Interviewer: The starting design is an 88-residue minibinder: SKRRSFKELEEEAIEEYKGMSKEEVLEILEEMAEDGGKSPVVDIVKIALAYAEEIGVKSRSELAKMLAVRKGRREAIEAIIEELKENQ

Its target is a DUF1292 domain-containing protein from Paenibacillus: MKIDIGAAGLRHDPEEGYVGNVRFRVEGHPQEYEITLFSKKGKEWEYGLHFAAESGSEERIDEVEAFLEEDDVAFDALIQAALDAENKG

A model of the two together, with the target as the first chain:
């Protein structure tokens, strides 16, 4: 599964921690996805996956979720995109 | 990176809130809201997942979308409280 990372952002509040949003496409999938990332100190993350705009196949988004659970390279690329976008608005 | 998906959080939430009444959960949420939304995002997500049917959330992707459009933890907590009270 190949992902193409698009728009990214990260907010940081000393009390709320990090909240990141990263939009990406998966080759062969018609819909754009967005991952919302949560972390207190930027070392451990919780995440939810949703469609960036129009809803699509729940089977395909479940496949993407399973892929991100297992593939450290892809997940770390999403995290890095959010970190690179921090404070750029 | 070390991570937990909403799927993993859902599994934890079901076990954590097993046997807890709606009234007990509302008390926790109201304390979270009064504390200015300082509670961990993980706790907010777990409660929402444990009570997804009651708050009208049909899937993990729908919950993630609901949280993505919220501007902060307090707004998310208040939305969950409102939905839970409407089902009483």
């Amino acid at each position: 599964m190949k992902i193409d990372i698009g728009a990214a952002g990260l907010r940081h509040d000393p009390e709320e921690g990090y909240v990141g949003n990263v939009r990406f496409r998966v080759e062969g999938h018609p819909q754009e996805y967005e991952i919302t990332l949560f972390s207190k100190k930027g070392k451990e993350w919780e995440y939810g996956l949703h469609f960036a705009a129009e809803s699509g196949s729940e089977e395909r988004i479940d496949e993407v979720e399973a892929f991100l659970e297992e593939d450290d390279v892809a997940f770390d690329a999403l995290i890095q995109a959010a970190l690179d976008a921090e404070n750029k608005g | 990176s070390k991570r937990r998906s909403f799927k993993e959080l859902e599994e934890e939430a079901i076990e954590e809130y097993k046997g807890m009444s709606k009234e007990e959960v509302l008390e926790i949420l109201e304390e979270m809201a009064e504390d200015g939304g300082k509670s961990p995002v993980v706790d907010i997500v777990k409660i929402a997942l444990a009570y997804a049917e009651e708050i009208g959330v049909k899937s993990r992707s729908e919950l993630a979308k609901m949280l993505a459009v919220r501007k902060g933890r307090r707004e998310a907590i208040e939305a969950i409280i409102e939905e839970l009270k409407e089902n009483q």

How do they fit together?

Designer: Every structure and shift in binding here is predicted, not measured. The binder's N-terminal stretch lies along a target strand, with K2, R4 and F6 making backbone hydrogen bonds to the target's W45 and Y47. The binder's F6 also rests against target F38 and G48. The surrounding surface is acidic: binder K2, R3 and R4 form salt bridges with target E44, D72 and E46, respectively. The binder's fourth helix covers the area around target H50.

Interviewer: The first trial is K7Y+V42Y. In the binder's first helix, K7 grazes target E65 and E69, while V42 in the third rests on E46. How would binding shift?

Designer: It would likely weaken greatly, and no reliable bound arrangement emerges. Bulky rings may crowd the interface, but neither change is isolated.

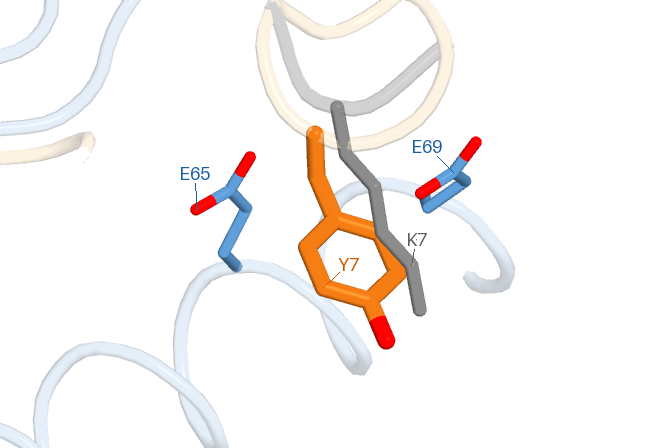
K7Y near target E65 and E69, with the old side chain gray, the new one orange and target residues blue. Dashes in these pictures mark polar contacts in a single prediction; the discussion ignores those that don't recur across predictions.

Interviewer: Next is R4F+R60Y. Binder R4 pairs with target E46, and R60, in the fourth helix, with D62 and E65. Is predicted binding stronger or weaker?

Designer: Much weaker, with no dependable placement on the target. Aromatic rings cannot replace those salt bridges, which probably explains the combined loss.

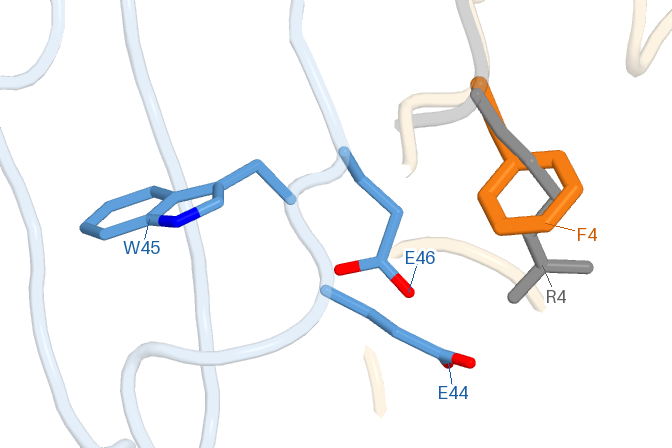
R4F beside target E44, W45 and E46.

Interviewer: Binder S61, also in the fourth helix, touches target H50 and hydrogen-bonds to E58. Is binding expected to be better with S61R?

Designer: No, about the same, so serine stays. Arginine forms salt bridges with target E58, D62 and E65, touches I61 and bonds to the L49 backbone. Contacts lost elsewhere, including binder A68 against target H50, may offset these gains.

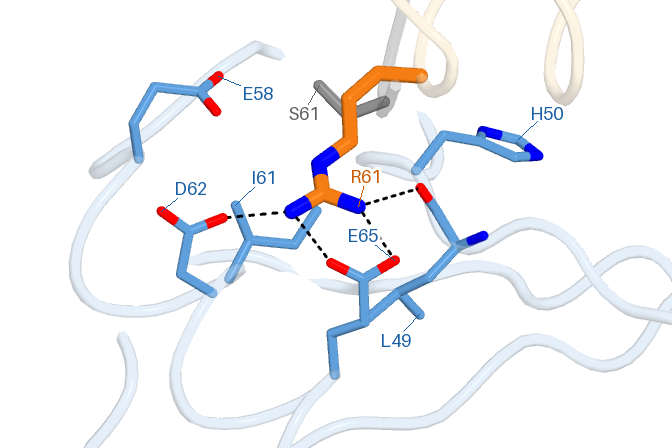
S61R among target L49, H50, E58, I61, D62 and E65.

Interviewer: Further along, binder K65 lies against target H50 and hydrogen-bonds to the A53 backbone. Is K65I predicted to bind more tightly than the working design?

Designer: No, less tightly. Isoleucine still meets H50, but its side chain cannot hydrogen-bond. That may be the cost, along with lost bonds from binder S5 and S61 to target E69 and E58.

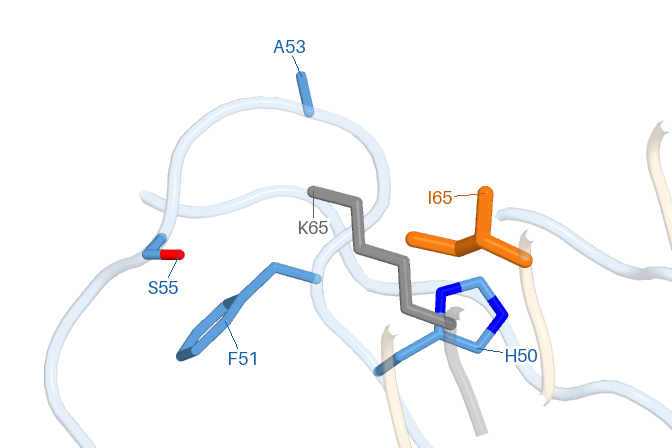
K65I near target H50, F51, A53 and S55.

Interviewer: Binder G36 sits in a loop and E83 in the fifth helix, neither in lasting contact with the target. What would G36P+E83L do to binding?

Designer: It would probably strengthen, and this becomes the working design. Neither new residue engages the target, though the backbone of binder K7 gains a hydrogen bond to target E65. The contacts explain little; proline might stiffen the loop, or leucine steady the helix.

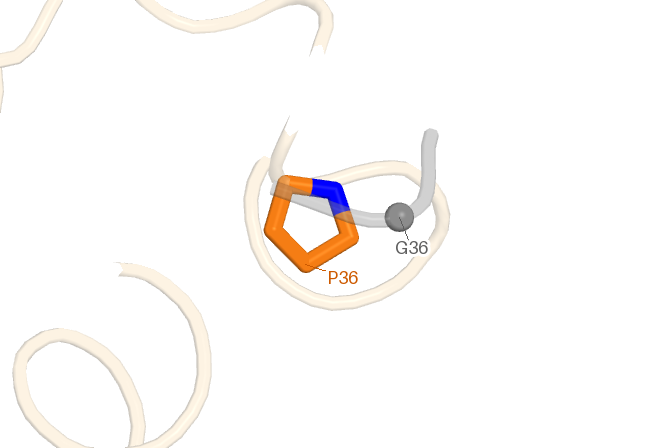
G36P, with no target residue close enough to draw.

Interviewer: E34, in the binder's second helix, also has no regular target partner. With E34K, stronger or weaker?

Designer: Neither; predicted binding is about equal, and E34 stays. Lysine finds no partner either, suggesting that simply adding positive charge is not enough for this acidic target.

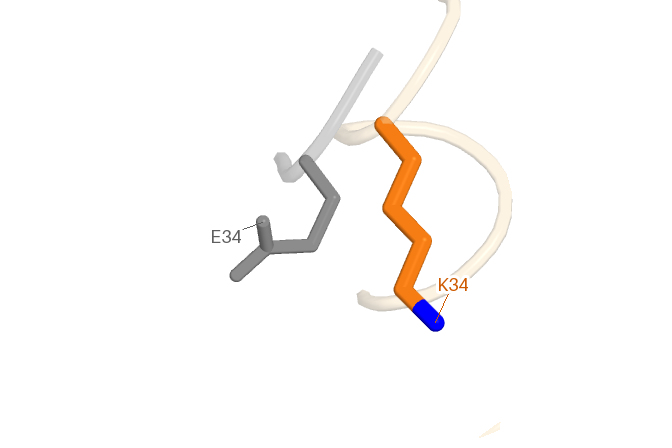
E34K, with no target residue within drawing range.

Interviewer: Binder R4 bonds to the backbone of target W45 and Y47 while pairing with E46. Does R4Q bind better?

Designer: No, it is predicted to bind worse. Glutamine preserves the backbone bonds but loses the salt bridge, so the charge pairing appears to matter in itself.

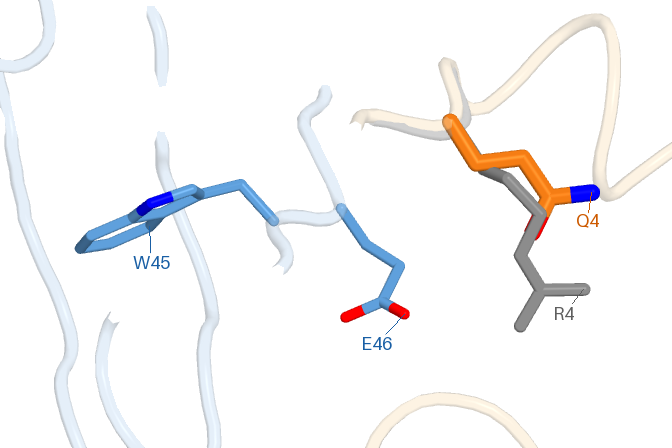
R4Q beside target W45 and E46.

Interviewer: F6, at the start of the binder's first helix, nestles against target F38, Y47 and G48. Is F6E expected to bind more tightly than the working design?

Designer: No, far less tightly, and its position on the target becomes uncertain. A carboxylate probably suits this aromatic patch poorly, especially with acidic residues nearby.

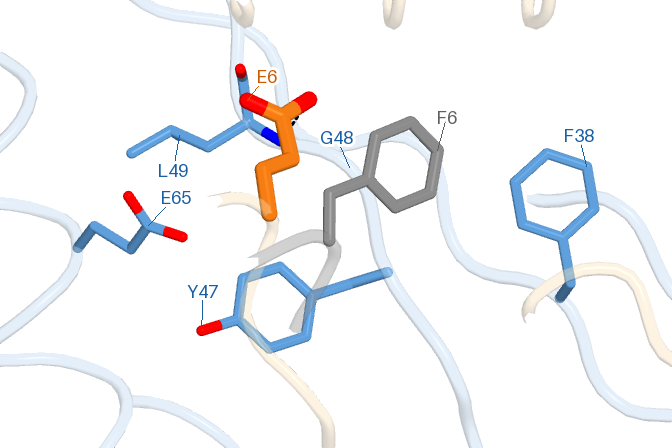
F6E among target F38, Y47, G48, L49 and E65.

Interviewer: Consider K7Q+S61F+G72E. Binder K7 bonds through its backbone to target E65, S61 contacts E58 and I61, and loop residue G72 brushes E16. How would binding respond?

Designer: It would likely fall sharply, with no convincing complex. Phenylalanine cannot keep serine's hydrogen bond, and the new glutamate may repel target E16, but the effects cannot be separated.

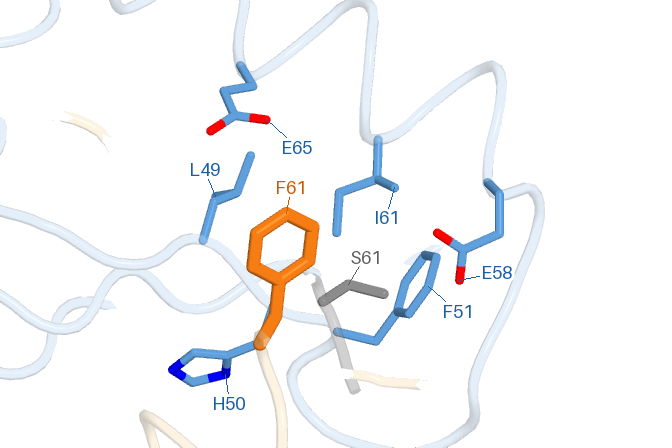
S61F near target L49, H50, F51, E58, I61 and E65.

Interviewer: In A64E+I80F, binder A64 starts out against target G48, L49 and H50, while I80 in the fifth helix has no lasting target contact. Stronger or weaker?

Designer: Far weaker in the prediction, without a trustworthy placement. Alanine's snug site may have no room for a charged side chain, though I80F could also disturb the binder's fold.

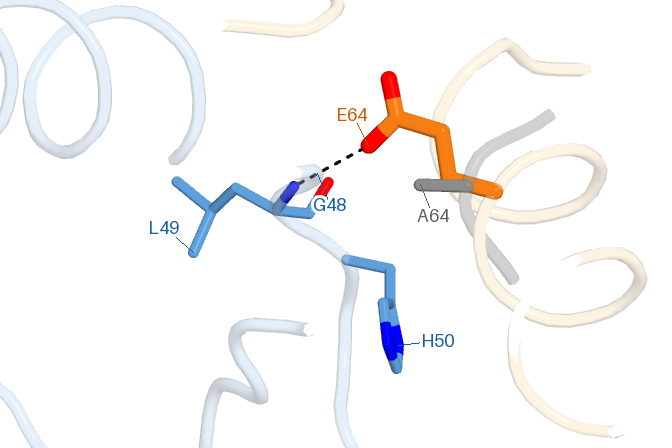
A64E beside target G48, L49 and H50.

Interviewer: R73, in the binder's fifth helix, leans on target E16 and hydrogen-bonds to the backbone of E15 and E16. Does R73K improve predicted binding?

Designer: Yes, and it is carried forward. Lysine lies against both residues, keeps the E15 bond and uses its own backbone to bond to E16. Binder R4 and V45 also settle against target E46 and F38. The slimmer side chain may fit this edge better.

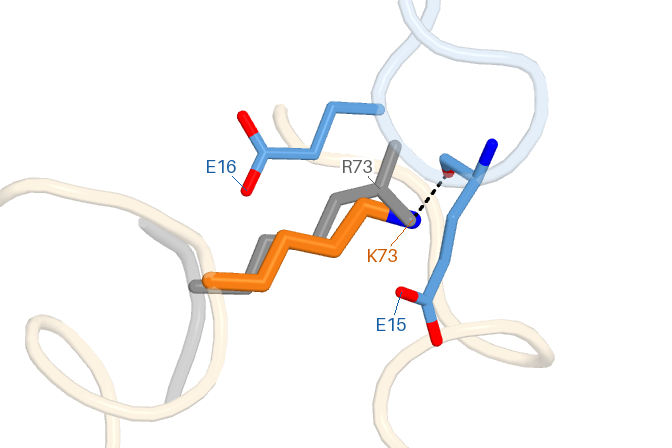
R73K beside target E15 and E16.

Interviewer: R4V+F6T changes the binder's arginine at target E46 and its ring at F38, Y47 and G48. Would it bind more tightly than the working design?

Designer: No, far less tightly, as modelled. The binder shifts: V4 only skims target E46 and Y47, and the T6 backbone bonds to E65. Both positions lose their strand pairing, suggesting that the original side chains help hold the backbone in place.

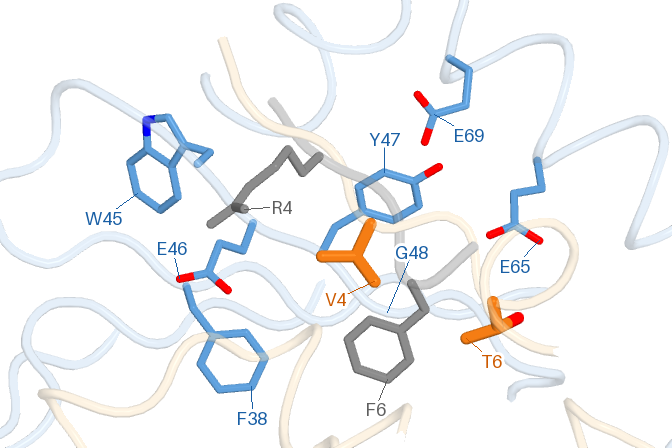
R4V+F6T with target F38, W45, E46, Y47, G48, E65 and E69.

Interviewer: Now K2R+E8T+A76I. Binder K2 touches target E44, currently without a salt bridge, and bonds to the W45 backbone. Binder E8 sits near the like-charged target E69, and A76 has no regular target contact. How would binding shift?

Designer: It would probably strengthen, and all three changes join the working design. R2 forms a salt bridge with E44, T8 hydrogen-bonds to E69, and I76 stays off the interface. Added attraction and relieved repulsion plausibly help, though no single change can be credited.

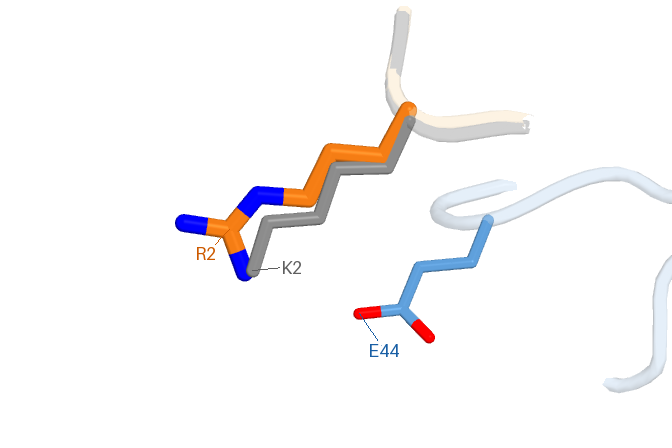
K2R beside target E44.

Interviewer: S61W replaces the binder serine that bonds to target E58 and touches I61. Is predicted binding stronger or weaker?

Designer: Much weaker. The binder moves, tryptophan lands against target F38, and binder R2 loses target E44. Since arginine is tolerated here, the trouble is probably rigid, largely nonpolar bulk more than length.

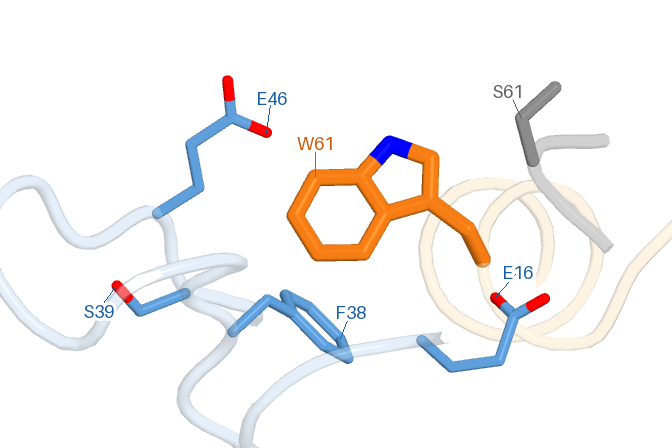
S61W, with the old binder laid onto the new pose, near target E16, F38, S39 and E46.

Interviewer: Binder F6 still covers target F38, Y47 and G48. Is binding better with F6I?

Designer: No, it is predicted to be far worse. Isoleucine keeps the Y47 backbone bond and the G48 contact but no longer nestles against F38 and Y47. Hydrophobicity alone seems insufficient without the ring's reach and flat face.

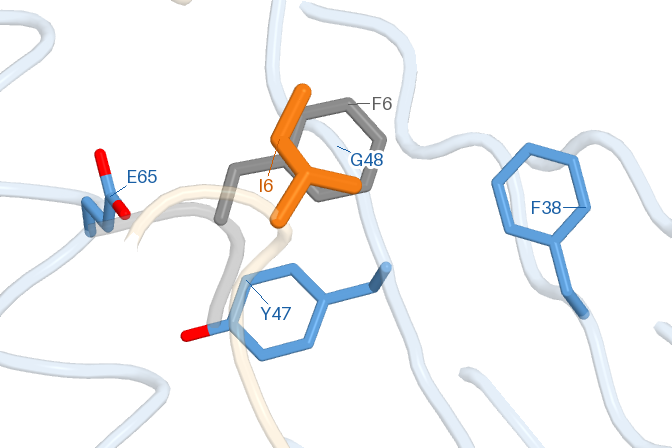
F6I among target F38, Y47, G48 and E65.

Interviewer: Take R4K+T8E+I76S. Binder R4 pairs with target E46, T8 bonds to E69, and I76 has no target partner. Is modelled binding tighter than the working design's?

Designer: No, it is looser. K4 keeps the backbone bonds but misses the salt bridge despite its charge, E8 again faces E69, and S76 makes no lasting contact. Lysine's shorter reach and the renewed repulsion may both contribute.

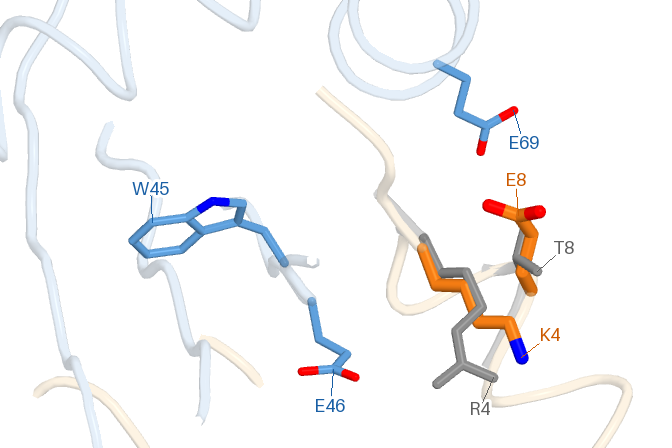
R4K+T8E near target W45, E46 and E69.

Interviewer: With A68L+K73R, binder A68 starts out just brushing target N21, T36 and H50, while K73 bonds to E15 and E16. Is binding expected to improve?

Designer: No, to worsen greatly. L68 meets target T36 and F38, and R73 forms a salt bridge with E16, but the E15 bond disappears and binder A64 loses target L49. Undoing R73K probably costs something, and leucine may wedge the fourth helix away.

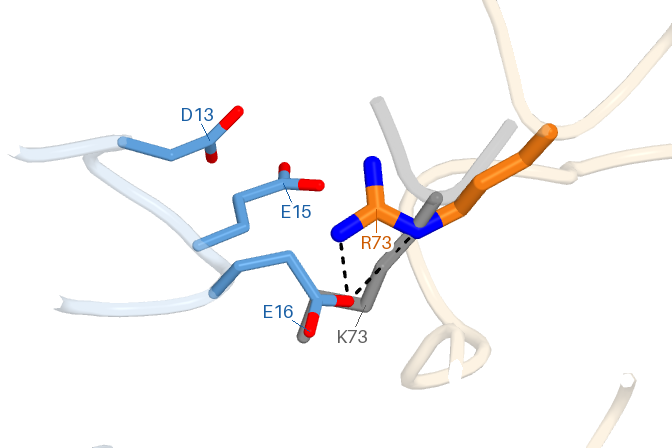
K73R near target D13, E15 and E16.

Interviewer: In R4E+L9K+S61A, binder R4 and L9 both start against target E46, and S61 contacts E58 and I61. Would this bind more tightly than the working design?

Designer: No, the prediction is far weaker binding, with no settled placement. E4 would put like charges together at E46, and alanine cannot bond to E58, though each change's share is unknown.

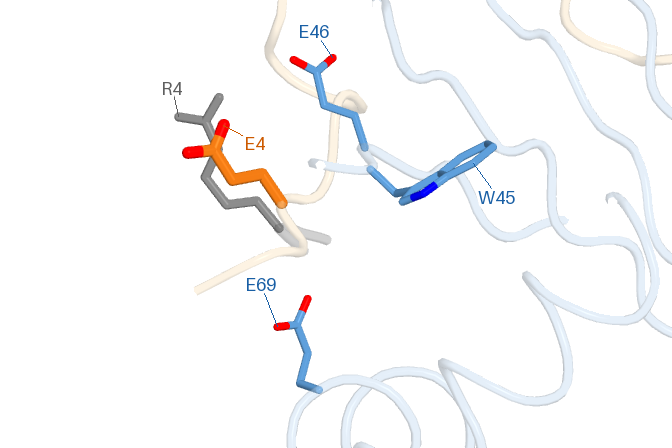
R4E near target W45, E46 and E69.

Interviewer: Which design comes out best overall?

Designer: The one carrying K2R+E8T+G36P+R73K+A76I+E83L, predicted to bind far better than the start through a confidently modelled interface: SRRRSFKTLEEEAIEEYKGMSKEEVLEILEEMAEDPGKSPVVDIVKIALAYAEEIGVKSRSELAKMLAVRKGKREIIEAIIELLKENQ

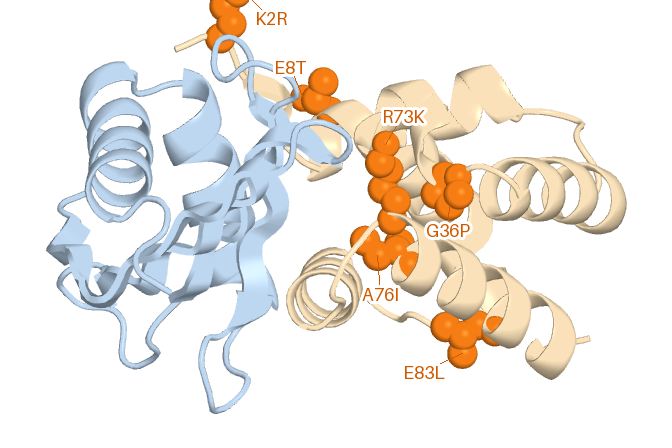
The whole final complex, target pale blue and binder pale orange, with side chains that differ from the start as orange spheres.

Interviewer: What does this target want from a binder?

Designer: The predictions favor a short strand paired with target W45 and Y47, held by binder R4 reaching target E46 and binder F6 covering target F38, Y47 and G48. Around that core, they favor basic or hydrogen-bonding side chains facing acids: binder R2, R3, T8 and R60 meet target E44, D72, E69 and the D62 and E65 pair, although none is tested alone.

In the binder's fourth helix, they favor serine at 61, with flexible arginine tolerated, and lysine at 65 against target H50. Small residues at 64 and 68 look safest, judging from combined changes. At 73, lysine does better than arginine beside target E15 and E16.

They argue against removing the ring at binder position 6, losing the salt bridge at 4, placing a bulky aromatic at 61 or, more tentatively, setting acids opposite the target's acids. New contacts need not improve predicted binding when they come at the expense of existing ones.